The target, thiamine phosphate synthase from Bacteroidales: MKLIVISTPHFFNGEADVIFSLMEEGLEIFHLRKPEGKEEELRQLLKQIPDRYHNRIVLHDAFNLAKEFQVKGIHLNSRNREIPDYFTGSVSRSCHTLEEVINSSNEKVLYNYVFLSPIFNSISKEGYVSGFPTSTLAKAKEKGILTSKVIALGGIDITNITQIKALGFGGAAVLGFLWGKYPTLSDKKQLTERFKLLRDSITK

The starting design, a 73-residue minibinder: NIESMIEGLSEEELEGQLAALKTVIKEYASGGSYYDDEVGPYSYSKEALNRLIEYYKIFLKKYEEFKKKKKKQ

Co-folded model of the target and the binder:
Amino acid sequence: MKLIVISTPHFFNGEADVIFSLMEEGLEIFHLRKPEGKEEELRQLLKQIPDRYHNRIVLHDAFNLAKEFQVKGIHLNSRNREIPDYFTGSVSRSCHTLEEVINSSNEKVLYNYVFLSPIFNSISKEGYVSGFPTSTLAKAKEKGILTSKVIALGGIDITNITQIKALGFGGAAVLGFLWGKYPTLSDKKQLTERFKLLRDSITK
Amino acid sequence: NIESMIEGLSEEELEGQLAALKTVIKEYASGGSYYDDEVGPYSYSKEALNRLIEYYKIFLKKYEEFKKKKKKQ
Repeated sequence: MKLIVISTPHFFNGEADVIFSLMEEGLEIFHLRKPEGKEEELRQLLKQIPDRYHNRIVLHDAFNLAKEFQVKGIHLNSRNREIPDYFTGSVSRSCHTLEEVINSSNEKVLYNYVFLSPIFNSISKEGYVSGFPTSTLAKAKEKGILTSKVIALGGIDITNITQIKALGFGGAAVLGFLWGKYPTLSDKKQLTERFKLLRDSITK
Repeated sequence: NIESMIEGLSEEELEGQLAALKTVIKEYASGGSYYDDEVGPYSYSKEALNRLIEYYKIFLKKYEEFKKKKKKQ
């Protein structure tokens, strides 16, 4: 199954070195998402990553950088809704309901995959409620709504990632378990070990 | 599945993964929130924290077995 890492929403010093370390350990799909990032900041980050790894990067922002860098794909979102005319790589988007997953197959765009989130919420007594109880996911699998093109996102960690394939998903996308709250360059070794935990859990 | 993964790990790999798990447990215990894909804030549950602690104990037991073997040799 696929293992996807989504970037932190803010740049941090040494981020390219951390991304490189993850890619050296076998990260094949990295979603570069910087909602408030400037194009030049994204360009400088991409320049710091070796060219041979650019084909593992999926852009959420500044799609014109695909002219300069041989990226894997783009991820359509509310900030960037259209595929550039020149782009022929992988296209993905986010879904937040099973109805959106179903409808994504009827859109003009042929998505390589879609995210479904949030799958594994920590539910507070008075806070957020998971939209996807296990029984709901089991029914979605039986109906063929969950396919190899549907990637689970939200609350994924080492304790639940092994269940993703059995639930009917084609992969998992991780963010918070990997990065924590405030990643820094000094965390590189630790963050790399968190990735290796996830990688090793799905390869056995 | 976790048990089979641990059986294949070297002592050095176990040490690195124990350190990573310890920091993750500390973050989960702080009760903070994370975003998943721009629209999904979430909070860690006590149940998720307890599962991570159980994983840490399993890794620690295997690591201590390596340390015992080294001490005998």

The site has two regions. In one, the binder's helices cover the target's nonpolar Ile158, Phe177 and Leu197, bordered by Asp157, Thr159 and Arg194. In the other, the binder's two strands meet target loops carrying Arg33, Ser122 and Ile123. All structures here are computed, and each gain or loss in binding is a prediction rather than a measurement. Changes are always made in the binder, and the partners named for them belong to the target.

## Mutant 1: Ser45 and Ala48

Ser45→His replaces a loop residue with a backbone hydrogen bond to the target's Ser122, and Ala48→Leu enlarges a helix 3 residue with no steady partner. The mutant scores far below the starting design. It has no reliable modelled placement, so crowding by the larger side chains is only a possibility.

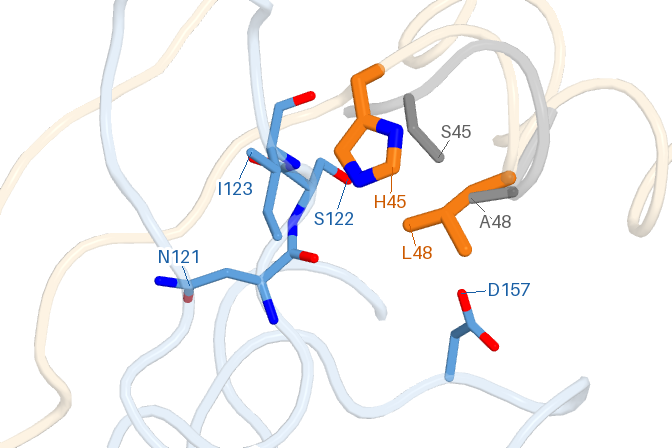
Ser45→His and Ala48→Leu laid onto the earlier pose, with old side chains gray, new ones orange, and the target's Asn121, Ser122, Ile123 and Asp157 blue. Throughout, dashed lines are the polar contacts of just the one model drawn; the text counts only contacts that most of the models share.

## Mutant 2: Leu21 and Pro41

Leu21→His alters a contact with the target's Leu197, and Pro41→Ala one with Tyr128. Predicted affinity falls steeply, and the binder's position becomes uncertain. A polar imidazole probably suits Leu197 poorly, though either change could be responsible.

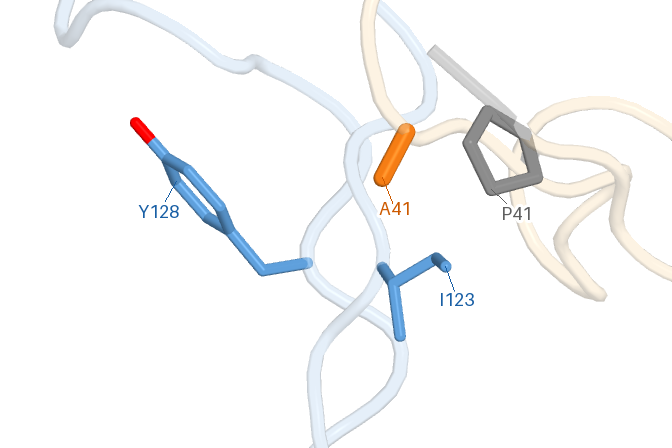
Pro41→Ala beside the target's Ile123 and Tyr128.

## Mutant 3: three tyrosines

Tyr28→Ile, Tyr34→Glu and Tyr55→Asp replace side chains that, respectively, hydrogen-bond to Asp157, lean on Lys181, and cover Ile158 and Thr159. The result lies far below the running best, with no dependable model of the complex. Losing aromatic surface and bringing a carboxylate toward Ile158 are both plausible costs.

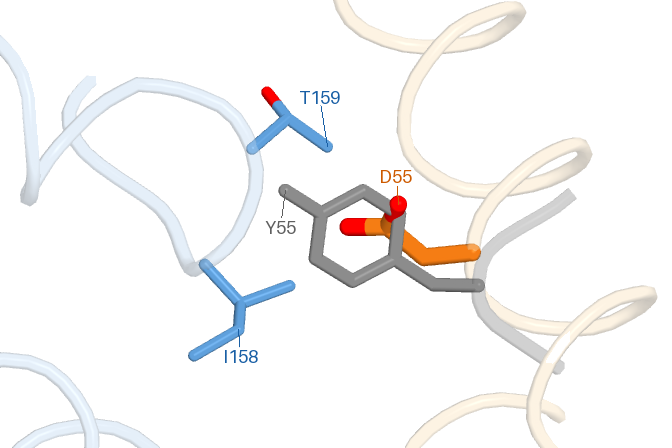
Tyr55→Asp with the target's Ile158 and Thr159.

## Mutant 4: Glu27, Tyr34 and Leu52

Glu27→His replaces the salt-bridge partner of Arg194, Tyr34→Phe trims the residue against Lys181, and Leu52→His alters a contact with Thr159. Predicted affinity falls sharply. The new contacts cannot be trusted, but histidine may be a poor substitute for either an acid or a nonpolar packing residue.

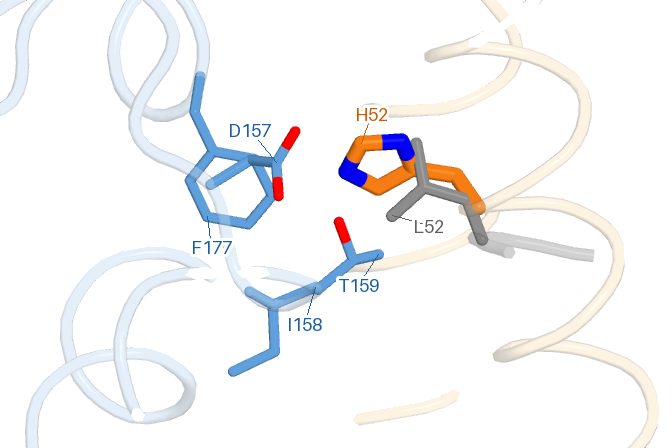
Leu52→His among the target's Asp157, Ile158, Thr159 and Phe177.

## Mutant 5: Ala20, Thr23 and Arg51

The changes are Ala20→Asn, against Glu193; Thr23→His, at hydrogen bonds to Gln190 and Arg194; and Arg51→Thr, at a hydrogen bond to Thr159. This mutant scores below the running best. No clear binding arrangement emerges; added bulk on helix 2 or shorter reach at position 51 may contribute.

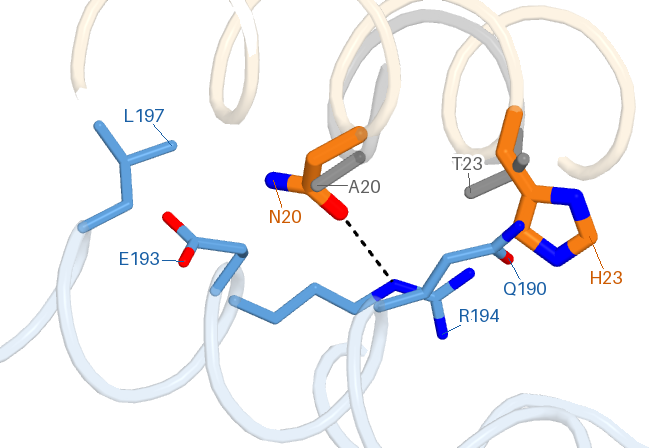
Ala20→Asn and Thr23→His facing the target's Gln190, Glu193, Arg194 and Leu197.

## Mutant 6: Pro41 and Ser43

Pro41→Glu and Ser43→Arg both lie in strand 2, where proline rests on Tyr128 and serine pairs its backbone with Ser122. Predicted affinity rises, and both changes are carried forward. Arg43 now lies against the target's Ile123, Glu41 grazes it, and the binder's Met5 reaches Leu197. Arginine's long aliphatic stem may suit isoleucine, and removing proline may favor the strand, but the two effects cannot be separated.

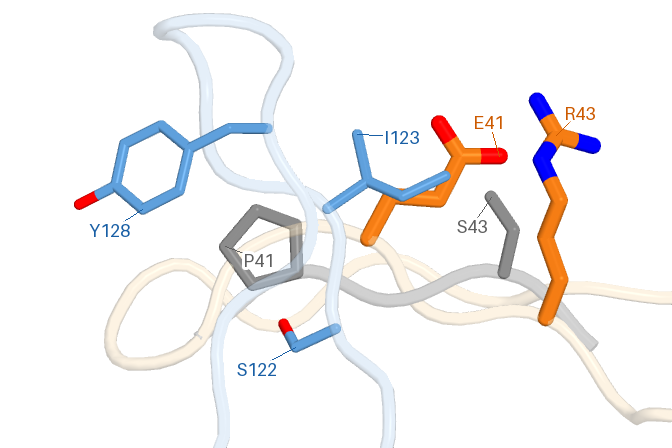
Ser43→Arg and Pro41→Glu near the target's Ser122, Ile123 and Tyr128.

## Mutant 7: Thr23, Val24 and Glu38

Thr23→Glu puts an acid at the contact with Gln190, Val24→Met lengthens the residue against Phe177 and Arg194, and Glu38→Asp shortens a salt-bridge partner of Arg33. The mutant scores far below the new running best and cannot be placed reliably. Methionine may overfill its space, or aspartate may lack reach.

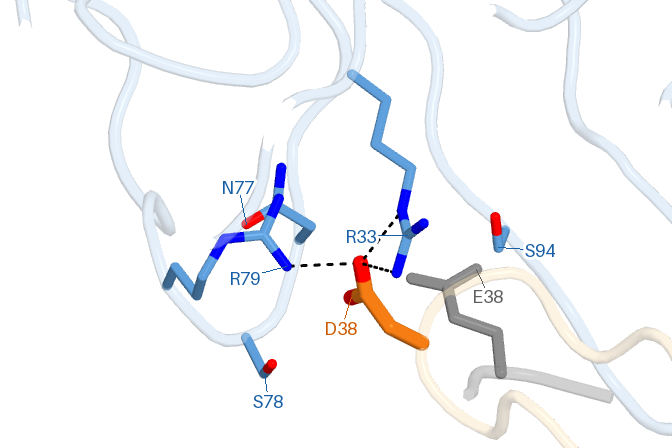
Glu38→Asp with the target's Arg33, Asn77, Ser78, Arg79 and Ser94.

## Mutant 8: Glu7, Leu21 and Gly40

Glu7→Tyr alters a glancing contact with Lys204, Leu21→Ile reshapes a partner of Leu197, and Gly40→Leu adds a side chain where there is no steady contact. A large fall in predicted affinity follows. Tyr7 and Ile21 keep the old partners and Leu40 meets His96 and Pro118, but the binder's Met5 leaves Leu197 and its Tyr28 loses the bond to Asp157. The added packing seems to come at the expense of the fit elsewhere.

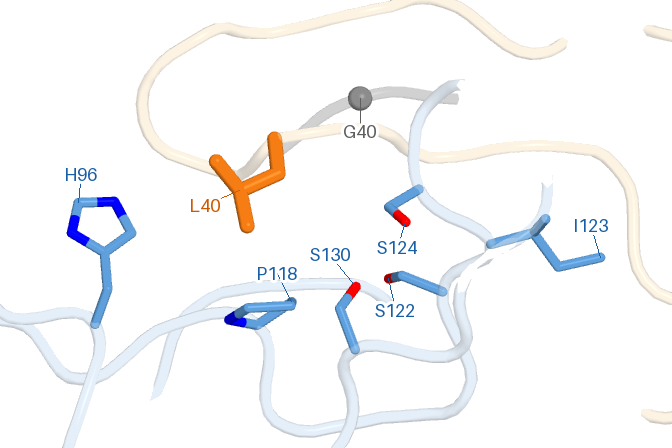
Gly40→Leu near target residues including His96, Pro118 and Ser122.

## Mutant 9: Thr23, Val24 and Glu41

Thr23→Ser shrinks the residue against Gln190, Val24→Ala shrinks the one against Phe177 and Arg194, and Glu41→Tyr replaces a light touch on Ile123. Together they score far below the running best. Tyr41 pairs with the backbone of Ile123 and also covers Ser124 and Lys125, while Ser23 hydrogen-bonds to Arg194. However, Ala24 retains only Phe177 and the binder's Met5 leaves Leu197, so thinner helical packing may outweigh the gains.

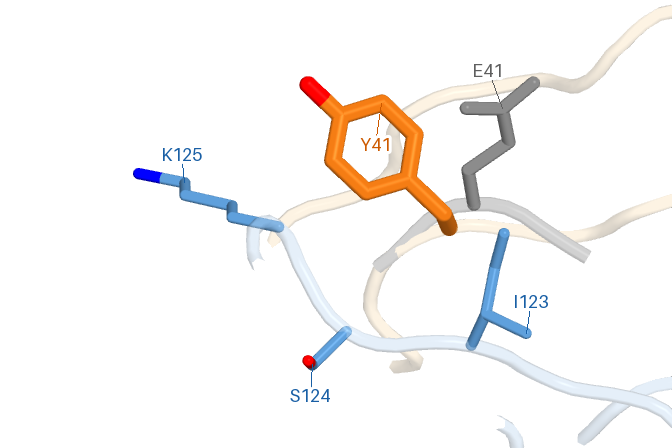
Glu41→Tyr alongside the target's Ile123, Ser124 and Lys125.

## Mutant 10: Tyr34, Asp36 and Arg43

Tyr34→Asn removes a ring now resting on Gly176, Asp36→Phe removes an acid paired with Arg33, and Arg43→Glu reverses the charge beside Ile123. Predicted affinity falls a long way, leaving no trustworthy structure. Both strands may lose their hold at once.

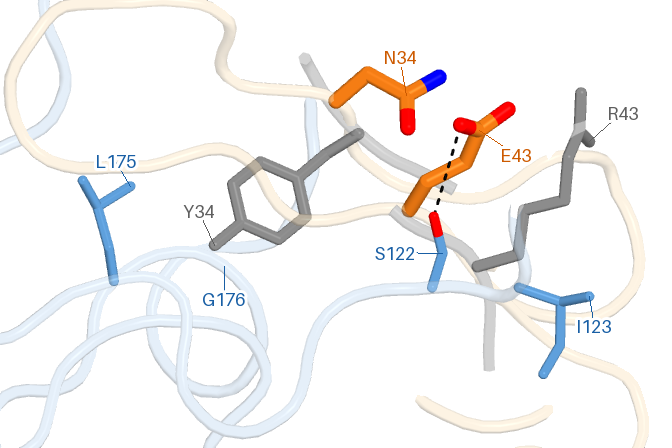
Arg43→Glu and Tyr34→Asn with the target's Ser122, Ile123, Leu175 and Gly176.

## Mutant 11: Tyr28 and Ser30

Tyr28→Arg replaces the hydrogen-bond partner of Asp157, while Ser30→Ala alters a residue now without a steady contact. The pair scores far below the running best. Arg28 forms a salt bridge with Asp157, as the binder's Glu41 does with Lys125, but the binder shifts, taking Met5 off Leu197 and Arg43 off Ile123. The charge pairs apparently do not repay the lost packing.

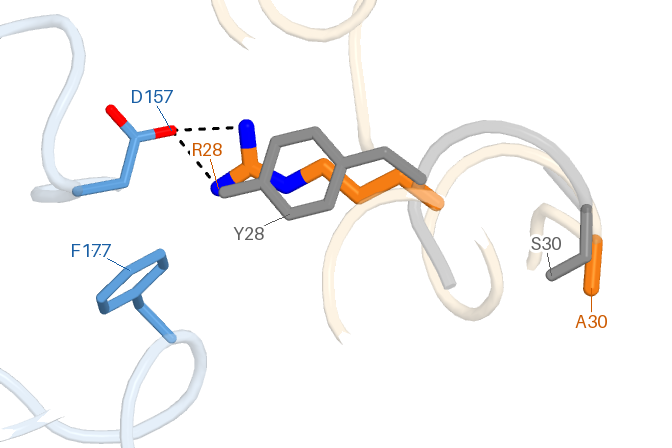
Tyr28→Arg and Ser30→Ala near the target's Asp157 and Phe177.

## Mutant 12: Leu9, Gln17 and Lys70

Leu9→Phe enlarges a loop residue that brushes Asp200 and Lys204, Gln17→Ser shortens a partner of Leu197, and Lys70→Arg alters a residue with no steady partner. Predicted affinity rises, and all three changes join the running best. Phe9 and Ser17 both touch Leu197. The binder shifts: its Ala20 gains Gln190 and a backbone hydrogen bond to Arg194, its Met5 trades Leu197 for Lys204, and its Glu27 gives up the salt bridge to Arg194. The small serine may make room for the ring, although no change is tested alone.

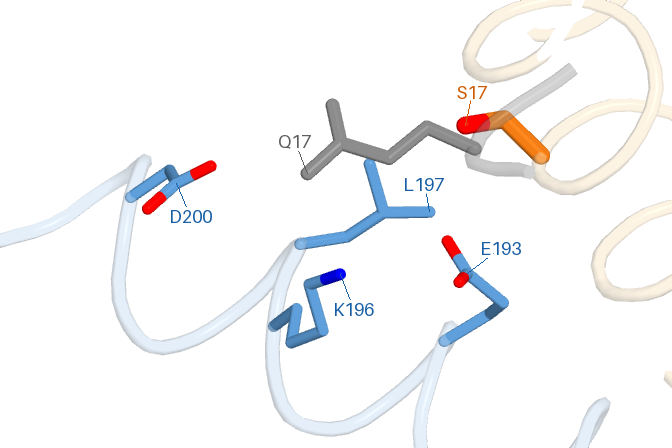
Gln17→Ser facing the target's Glu193, Lys196, Leu197 and Asp200.

## Mutant 13: Tyr28, Val39 and Glu64

Tyr28→Arg revisits the hydrogen bond to Asp157, Val39→Gly removes a side chain lying on His96 and Pro118, and Glu64→Lys reverses a charge with no steady contact. The mutant scores below the running best. Arg28 again pairs with Asp157, Gly39 only grazes Arg33, and the binder's Ala20 loses its recent gains. Both mutants carrying Arg28 fare worse, suggesting that tyrosine's shape matters more here than complementary charge.

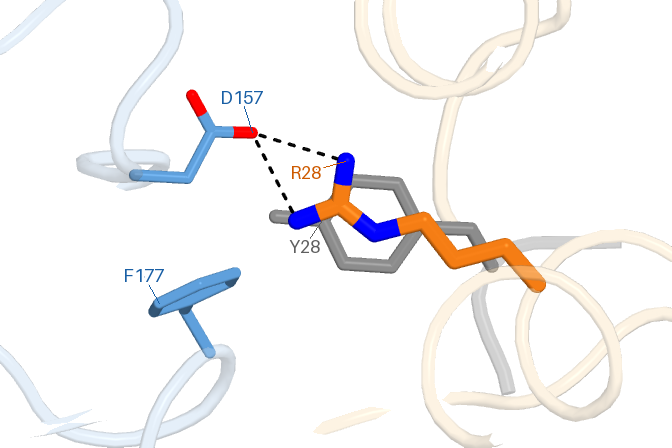
Tyr28→Arg beside the target's Asp157 and Phe177.

## Mutant 14: Ser17 and Arg43

Ser17→Gln and Arg43→Ser restore two starting residues, one at the Leu197 contact and one where the backbone now pairs with Ile123. Predicted affinity falls markedly. Gln17 still touches Leu197, and Ser43 meets Ser122 and Ile123, but the binder moves, its Phe9 leaving Leu197 and its Ala20 losing the bond to Arg194. At least one of Ser17 and Arg43 evidently matters, perhaps by seating the helices favorably.

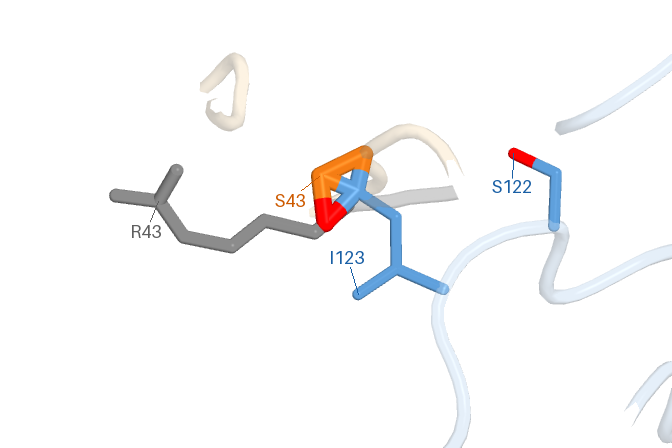
Arg43→Ser with the target's Ser122 and Ile123.

## Mutant 15: Gly32 and Val39

Gly32→Glu adds an acid at a loop position with no steady partner, and Val39→Gly again strips the side chain from His96 and Pro118. Predicted affinity is about unchanged, and the running best stays. Glu32 skims Lys181 and Tyr182, and Gly39 skims Arg33. As the binder shifts, its Phe9 leaves Leu197, while its Glu27 regains Arg194 and its Ser33 bonds to Lys181. Gains may offset losses, or Val39 may contribute little.

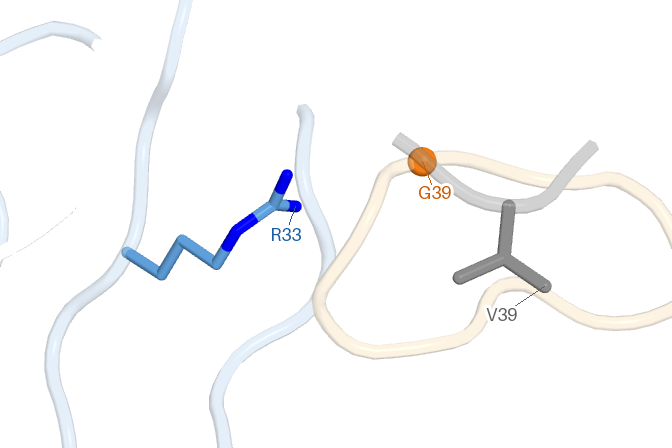
Val39→Gly near the target's Arg33, with the old binder laid onto the new pose.

## What the target wants

The best design is mutant 12, which carries Leu9→Phe, Gln17→Ser, Pro41→Glu, Ser43→Arg and Lys70→Arg. It scores far above the start, and its interface is predicted with confidence.

Its sequence: NIESMIEGFSEEELEGSLAALKTVIKEYASGGSYYDDEVGEYRYSKEALNRLIEYYKIFLKKYEEFKKKRKKQ

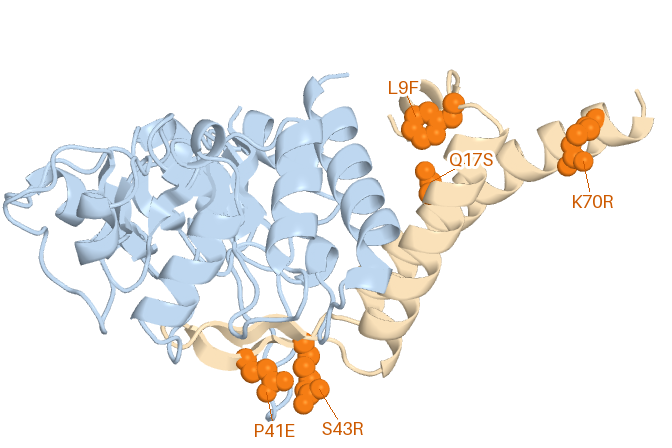
The final complex, with the target pale blue, the binder pale orange, and side chains that differ from the start as orange spheres.

The predictions favor nonpolar cover for the target's Leu197, Phe177 and Ile158, supplied by the binder's Phe9, Leu21, Val24, Leu52, Tyr55 and Phe59, with small residues at 17 and 20. Around that patch they favor hydrogen bonds from the binder's Thr23 to Gln190, Tyr28 to Asp157, and Arg51 to Thr159. At the target's loops, they favor the binder's Glu41 and Arg43 together beside Ile123, and an acid such as Asp37 facing Arg33 and Arg79.

Because every mutant combines changes, the cautions are inferences. The predictions disfavor polar residues at binder positions 21, 52 and 55, resizing Val24, arginine at 28, and added bulk at 40, 45 and 48. A new local contact is seldom predicted to help when it unsettles the packing elsewhere.